Interviewer: What chemical problem does this site pose?

Designer: A binder must cover greasy side chains, satisfy an exposed strand's backbone and accommodate nearby charges. The target is a Francisella protein of the prephenate dehydrogenase/arogenate dehydrogenase family, possibly one domain of it. All structures and outcomes here are computed predictions, not experimental measurements.

Interviewer: The target sequence is MQKRICIIGGNGEMGQMTQNIFSKFLPEYILTIFDENDWQTPEQKLANQDIVILSVPIYLTTEIIKRTIPYLSKGTILADYTSIKKRTSRLYVS

The starting minibinder is MSEEKRKKLKKLKRFNKRLRKMGIHMFPKNIEELKQLARNSLELVRDYYGALKKLMESEVGETEEVERQIKKLEEALEEIEEEYFAIINA

Structure prediction before any mutation:
Amino acid sequence: MQKRICIIGGNGEMGQMTQNIFSKFLPEYILTIFDENDWQTPEQKLANQDIVILSVPIYLTTEIIKRTIPYLSKGTILADYTSIKKRTSRLYVS
Amino acid sequence: MSEEKRKKLKKLKRFNKRLRKMGIHMFPKNIEELKQLARNSLELVRDYYGALKKLMESEVGETEEVERQIKKLEEALEEIEEEYFAIINA
């Protein structure tokens, strides 16, 4: 079974890296890129996804999560790619 | 709910909390959906980790950011896989 993945913000710097990783090394994933214009008809790209990755600035993460949830199919995983980077910097702040 | 089911639910909730700290968000409606989402999340992390390793082995993918992510995922995978299999095999 093919896995469906959608990248919100996929044309940003980290989004392009993520896009390249899936297209080059995980071809069994069917990749969809969701950009700002897609918010006019979000259900077209967000429905029936197995995974939705958020590649947006961290200050937008909570808003975009809330905005995205109503359009997700049952069993969809929502991944916040940028939060992983933030955990490394927390040791510096303390 | 039986004590065994309650313990398993607690372990799965902790596993999902750990995944959420890695930026993986799941919205299960029941314990069976929680189990399935946890399995699928582990599969995603394994696939992404493997892809990042392949990227680092190519000249195109040598970056400090990719190396940092590989290290974090490797540590997380060892811990997460042991916890997940302990939960589903109990």

What happens on changing the binder's aspartate 47 to phenylalanine?

Designer: Asp47, in helix 2, touches target Leu26, hydrogen-bonds to Tyr29 and sits near the like-charged Glu28. Predicted affinity is lower, and the mutant has no reliable pose. Losing the hydrogen bond may outweigh any relief from repulsion.

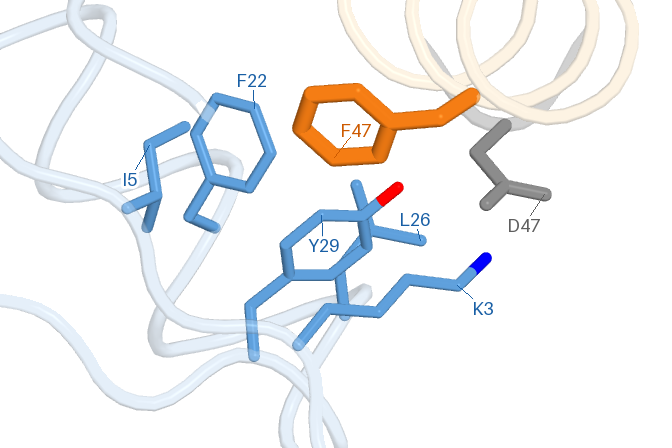
Aspartate 47 (gray) to phenylalanine (orange), overlaid on the parent's pose, with target Leu26 and Tyr29 in blue. These views use one predicted model apiece and draw its polar contacts as dashes; a bond that most other predictions lack is treated as absent in the text.

Interviewer: And tyrosine 48 to serine with glutamate 57 to arginine?

Designer: In helix 2, Tyr48 rests against target Ile21 and Phe22, while Glu57 has no steady partner. The mutant comes out behind in the prediction. Its placement is uncertain, but serine probably leaves that hydrophobic patch uncovered.

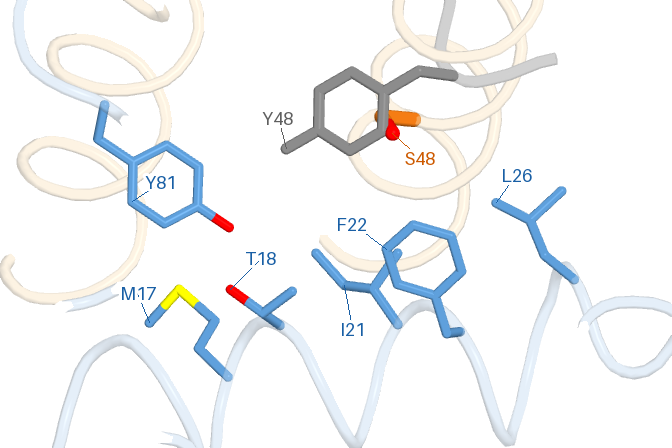
Tyrosine 48 to serine, beside target Ile21 and Phe22.

Interviewer: What about asparagine 40 to phenylalanine with glutamate 65 to arginine?

Designer: Asn40 in helix 2 grazes target Ile77, and Glu65 in helix 3 lies against target Met14. The pair is computed to be unfavorable. Without a dependable pose, the cause stays unclear.

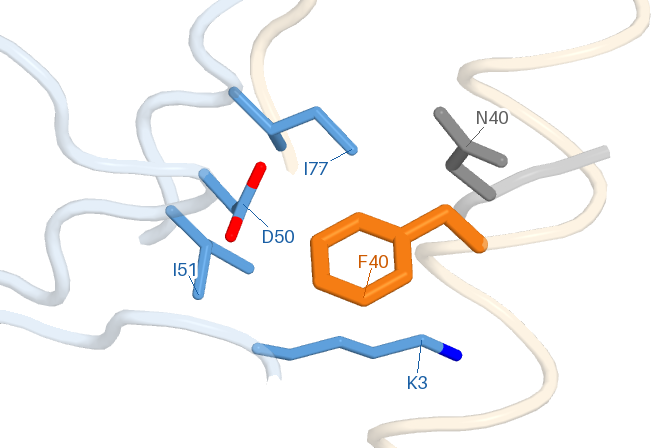
Asparagine 40 to phenylalanine, near target Ile51 and Ile77.

Interviewer: Phenylalanine 27 to tryptophan and lysine 54 to tyrosine?

Designer: The loop residue Phe27 meets target Ile69 and Leu78, and Lys54 in helix 2 meets target Phe25. This mutant is predicted to bind more weakly, with no settled pose. The bulkier rings may fit poorly.

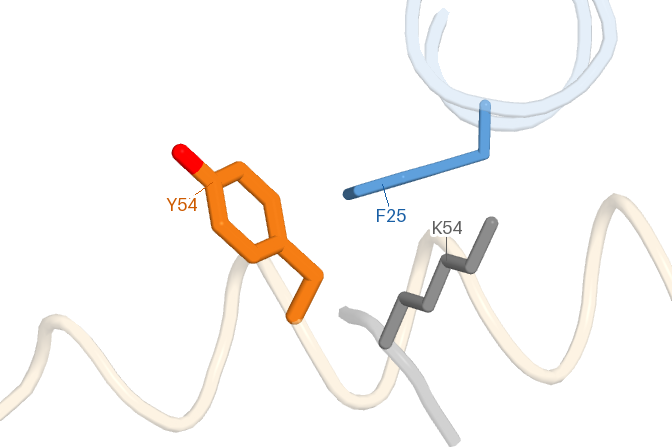
Lysine 54 to tyrosine, overlaid on the parent's pose beside target Phe25.

Interviewer: How about isoleucine 24 to glycine with lysine 54 to isoleucine?

Designer: Ile24, in the binder's strand, brushes target Ile77, Leu78 and Ala79, while Lys54 leans on target Phe25. Predicted affinity is lower and the pose uncertain. Glycine may loosen the strand, though both mutants lacking Lys54 lose ground.

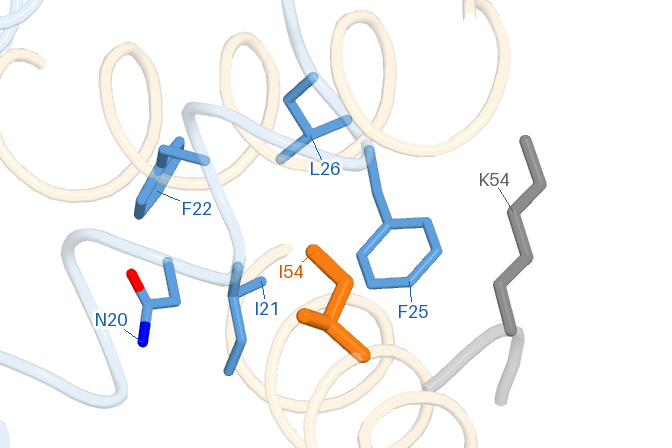
Lysine 54 to isoleucine, overlaid on the parent's pose near target Phe25.

Interviewer: And lysine 72 to valine?

Designer: Lys72, in helix 3, just reaches target Lys85 and Thr88. The mutant is predicted to bind more tightly and becomes the parent. Val72 rests against target Arg87, and removing a positive charge from this positive neighborhood probably helps.

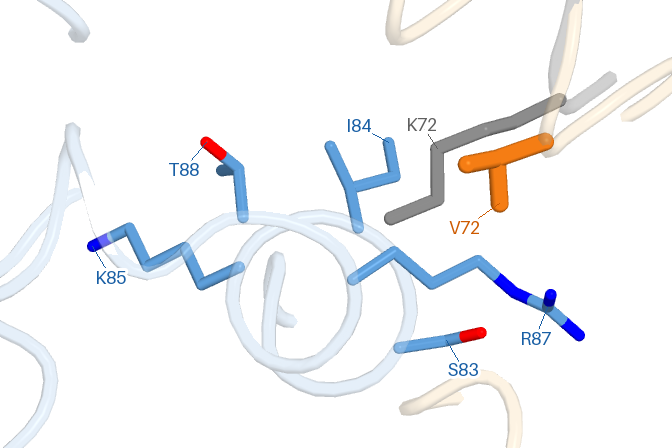
Lysine 72 to valine, near target Lys85, Arg87 and Thr88.

Interviewer: What of glutamate 33 to tyrosine with arginine 68 to glutamine?

Designer: Glu33 in helix 2 forms a salt bridge with target Lys74. Arg68 in helix 3 hydrogen-bonds to target Thr88 and the Ile84 backbone. The mutant comes out far behind in the prediction, without a trustworthy pose. Disrupting either set of polar contacts could be responsible.

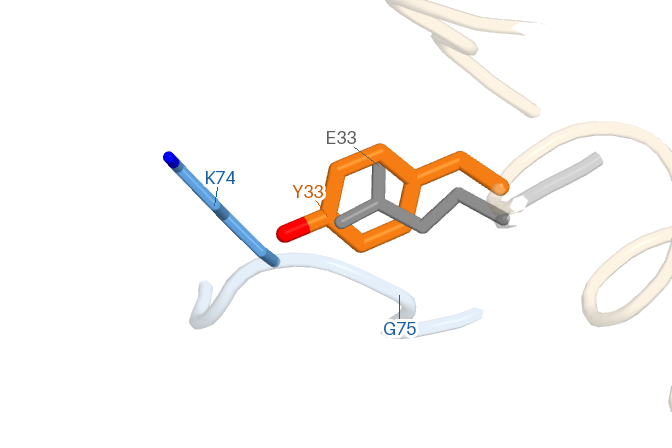
Glutamate 33 to tyrosine, beside target Lys74 and Gly75.

Interviewer: Lysine 21 to asparagine and tyrosine 48 to phenylalanine?

Designer: Lys21 in helix 1 skims target Ser83, and Tyr48 covers target Ile21 and Phe22. Predicted affinity is much higher, making this the parent. The pose shifts: Asn21 makes a backbone hydrogen bond with target Ser83, and Phe48 adds target Tyr81 to the old contacts. Binder Leu12 and Phe15 gain target Met17 and Met14 respectively, and binder Arg14 forms a salt bridge with target Glu13. Shedding the hydroxyl may suit the greasy patch, but this pair cannot apportion the credit.

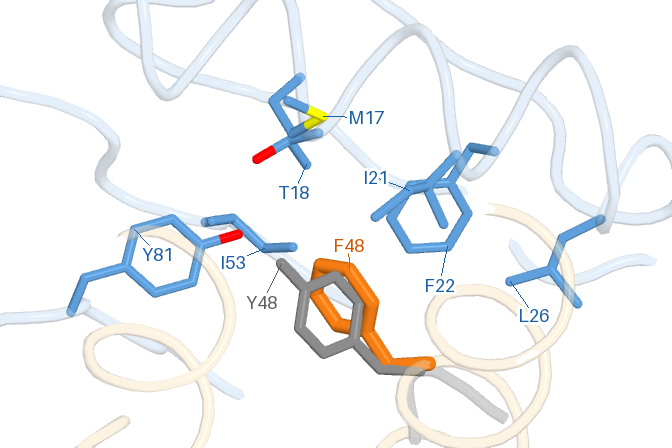
Tyrosine 48 to phenylalanine, among target Ile21, Phe22 and Tyr81.

Interviewer: What does leucine 55 to phenylalanine do?

Designer: Leu55, in helix 2, sits on target Ile21 and Phe25. The replacement is computed to be strongly unfavorable. The ring also reaches target Met17, but binder Arg18, Asn21 and Ala51 lose their respective contacts with target Ile58, Ser83 and Phe25. Its bulk seems to displace other parts of the interface.

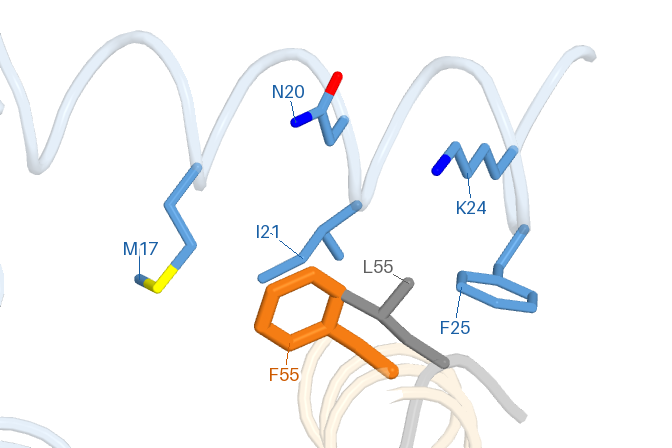
Leucine 55 to phenylalanine, near target Met17, Ile21 and Phe25.

Interviewer: And asparagine 21 to lysine with phenylalanine 48 to serine?

Designer: Asn21 bonds to the backbone of target Ser83, while Phe48 contacts target Ile21, Phe22 and Tyr81. Predicted affinity is far lower, and no convincing pose emerges. Both mutants with Ser48 fall behind, suggesting that the ring matters, although neither isolates it.

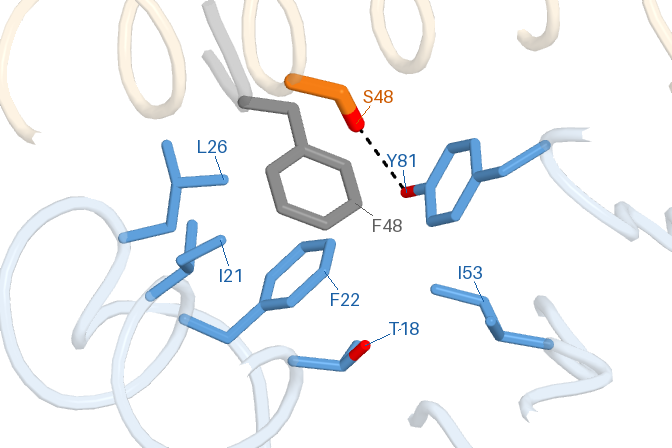
Phenylalanine 48 to serine, among target Ile21, Phe22 and Tyr81.

Interviewer: How about lysine 29 to glutamate with isoleucine 31 to arginine?

Designer: The loop's Lys29 lies near the like-charged target Lys74, and Ile31 in helix 2 has no regular contact. The mutant comes out ahead in the prediction and becomes the parent. Glu29 forms a salt bridge with that lysine, while Arg31 finds no steady partner. Turning repulsion into attraction is the likely benefit, despite lost contacts with target Ile58, Arg87 and Ser89.

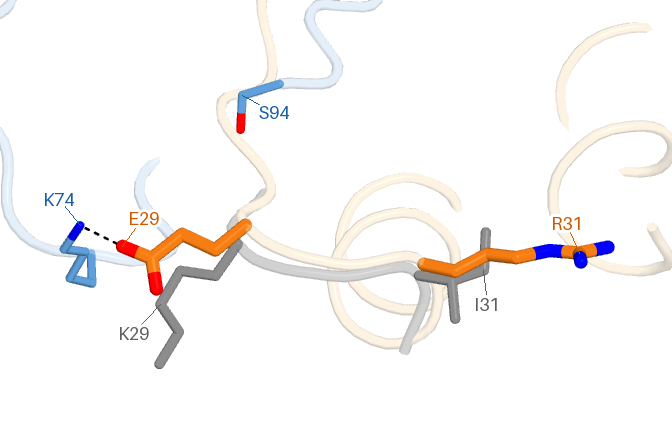
Lysine 29 to glutamate and isoleucine 31 to arginine, with target Lys74 and Ser94.

Interviewer: Histidine 25 to asparagine and alanine 51 to tyrosine?

Designer: His25, in the strand, pairs with the backbone of target Leu78, touches Arg90 and hydrogen-bonds to Asp80 and Tyr92. Ala51 in helix 2 nestles against target Phe25 and Leu26. The mutant is predicted to bind far more weakly and cannot be placed reliably. Asparagine may break the histidine's network, or tyrosine may crowd the helix contact.

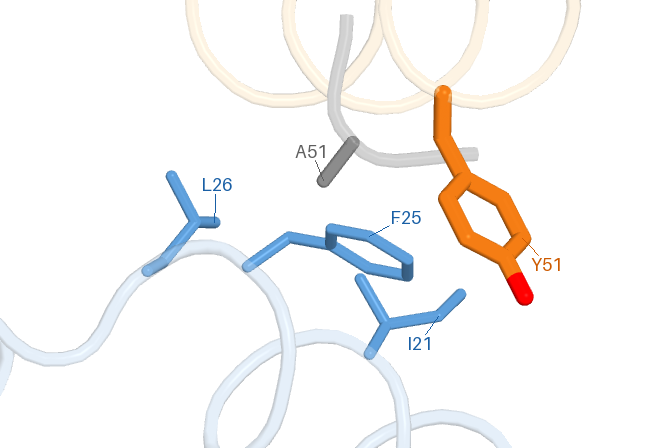
Alanine 51 to tyrosine, overlaid on the parent's pose near target Phe25 and Leu26.

Interviewer: What about leucine 52 to phenylalanine with serine 58 to isoleucine?

Designer: In helix 2, Leu52 touches target Ile21 and Ser58 grazes target Phe25. Predicted affinity is about the same, so the parent stays. Phe52 keeps its partner and Ile58 settles against target Phe25, but binder Asn21 loses its backbone bond, perhaps offsetting the added packing.

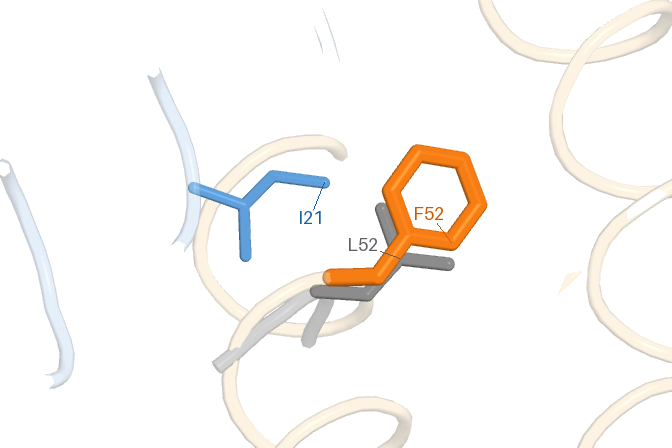
Leucine 52 to phenylalanine, beside target Ile21.

Interviewer: And leucine 52 to glutamine?

Designer: Leu52 again starts against target Ile21. The prediction is roughly level, and the parent is kept. Gln52 hardly reaches that isoleucine, and binder Leu12 loses target Met17. Packing at position 52 apparently contributes little.

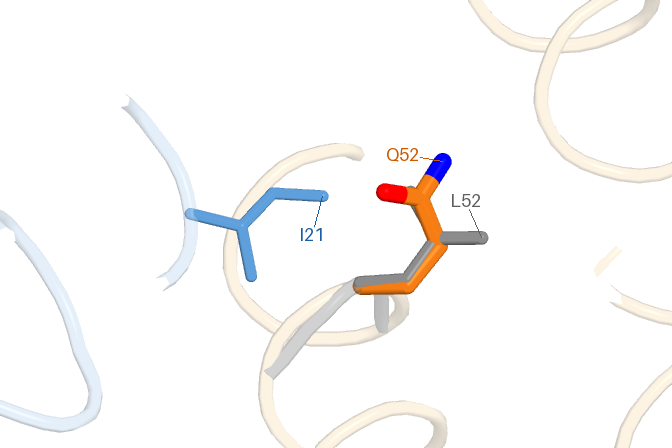
Leucine 52 to glutamine, beside target Ile21.

Interviewer: What does asparagine 21 to lysine do alone?

Designer: Asn21 has its backbone bond with target Ser83. The reversal is computed to be unfavorable. Lys21 keeps that bond, while binder Leu44 loses target Phe22. Asparagine therefore seems to contribute, but the backbone bond does not explain why.

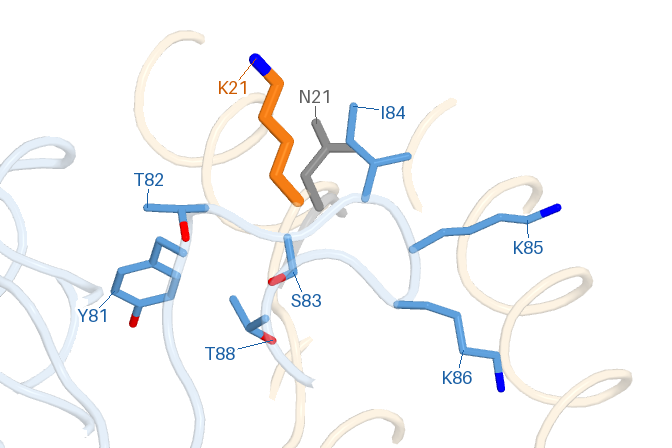
Asparagine 21 to lysine, near target Ser83, Lys85 and Lys86.

Interviewer: Phenylalanine 27 to methionine with glutamate 29 to isoleucine?

Designer: In this parent's loop, Phe27 contacts target Ile69, Leu78 and Tyr92, and Glu29 pairs with target Lys74. Predicted affinity is much lower. Met27 has no steady contact, and Ile29 touches the lysine without a salt bridge. Binder Met22 and Phe48 also lose target Ala79 and Tyr81 respectively. Ring and charge may both anchor the loop.

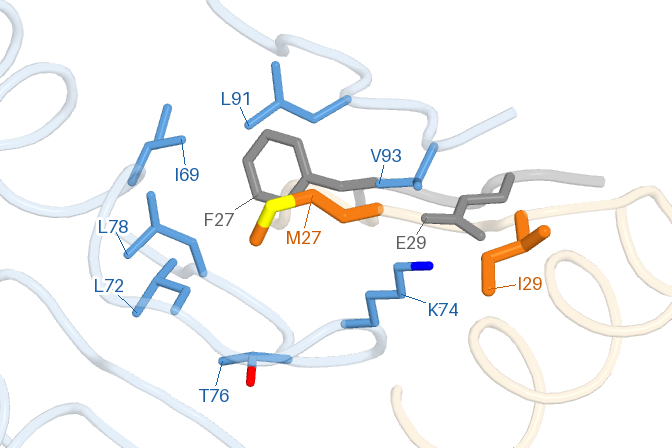
Phenylalanine 27 to methionine and glutamate 29 to isoleucine, near target Ile69, Lys74 and Leu78.

Interviewer: How about asparagine 21 to lysine with leucine 34 to tyrosine?

Designer: Asn21 bonds to target Ser83, and Leu34 in helix 2 brushes target Leu91. The mutant comes out about even in the prediction and is not carried forward. The backbone bond persists, and Tyr34 lies more fully against that leucine, possibly compensating for the cost of Lys21.

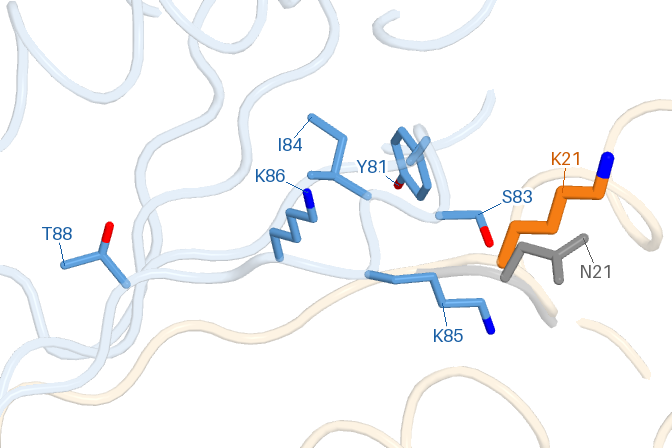
Asparagine 21 to lysine, with target Tyr81, Ser83 and Lys85.

Interviewer: And leucine 19 to tryptophan with asparagine 21 to histidine?

Designer: Leu19 in helix 1 skims target Tyr81, and Asn21 bonds to target Ser83. Predicted affinity is essentially unchanged, so the parent remains. Trp19 still makes only glancing contact, and His21 keeps the backbone bond. Binder Arg18 gains target Ile58 while binder Leu52 loses target Ile21, perhaps an even trade.

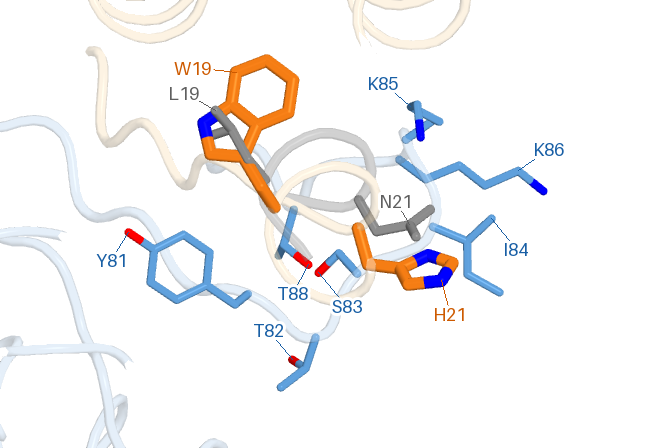
Leucine 19 to tryptophan and asparagine 21 to histidine, near target Tyr81 and Ser83.

Interviewer: Which design is best overall?

Designer: The one carrying lysine 21 to asparagine, lysine 29 to glutamate, isoleucine 31 to arginine, tyrosine 48 to phenylalanine and lysine 72 to valine. Its interface is confidently modelled, and it is predicted to bind far more tightly than the start.

Its sequence is MSEEKRKKLKKLKRFNKRLRNMGIHMFPENREELKQLARNSLELVRDFYGALKKLMESEVGETEEVERQIKVLEEALEEIEEEYFAIINA

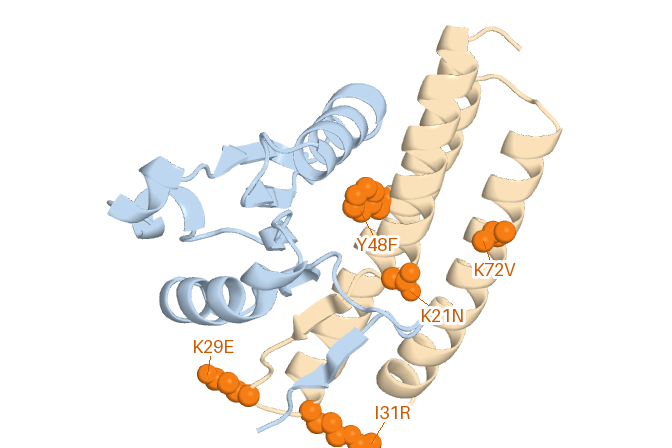
The final complex, with the target pale blue, the binder pale orange and the changed side chains as orange spheres.

Interviewer: So what does this target want from a binder?

Designer: The predictions favor a binder strand, Gly23 to Met26, paired with the target's backbone, with His25 adding hydrogen bonds. They favor phenylalanine at binder positions 27 and 48 against the hydrophobic patches, and modestly sized Ala51 and Leu55 against target Phe25. Around that core they prefer Asn21, Asp47 and Arg68 on the binder, acids at 29 and 33 facing target Lys74, and uncharged valine at 72. Position 52 is tolerant.

They disfavor phenylalanine at 47 or 55 and lysine near the target's positive charges. Serine at 48, bulk at 51 and glycine at 24 also look worth avoiding, though, like several of these preferences, that rests on paired replacements.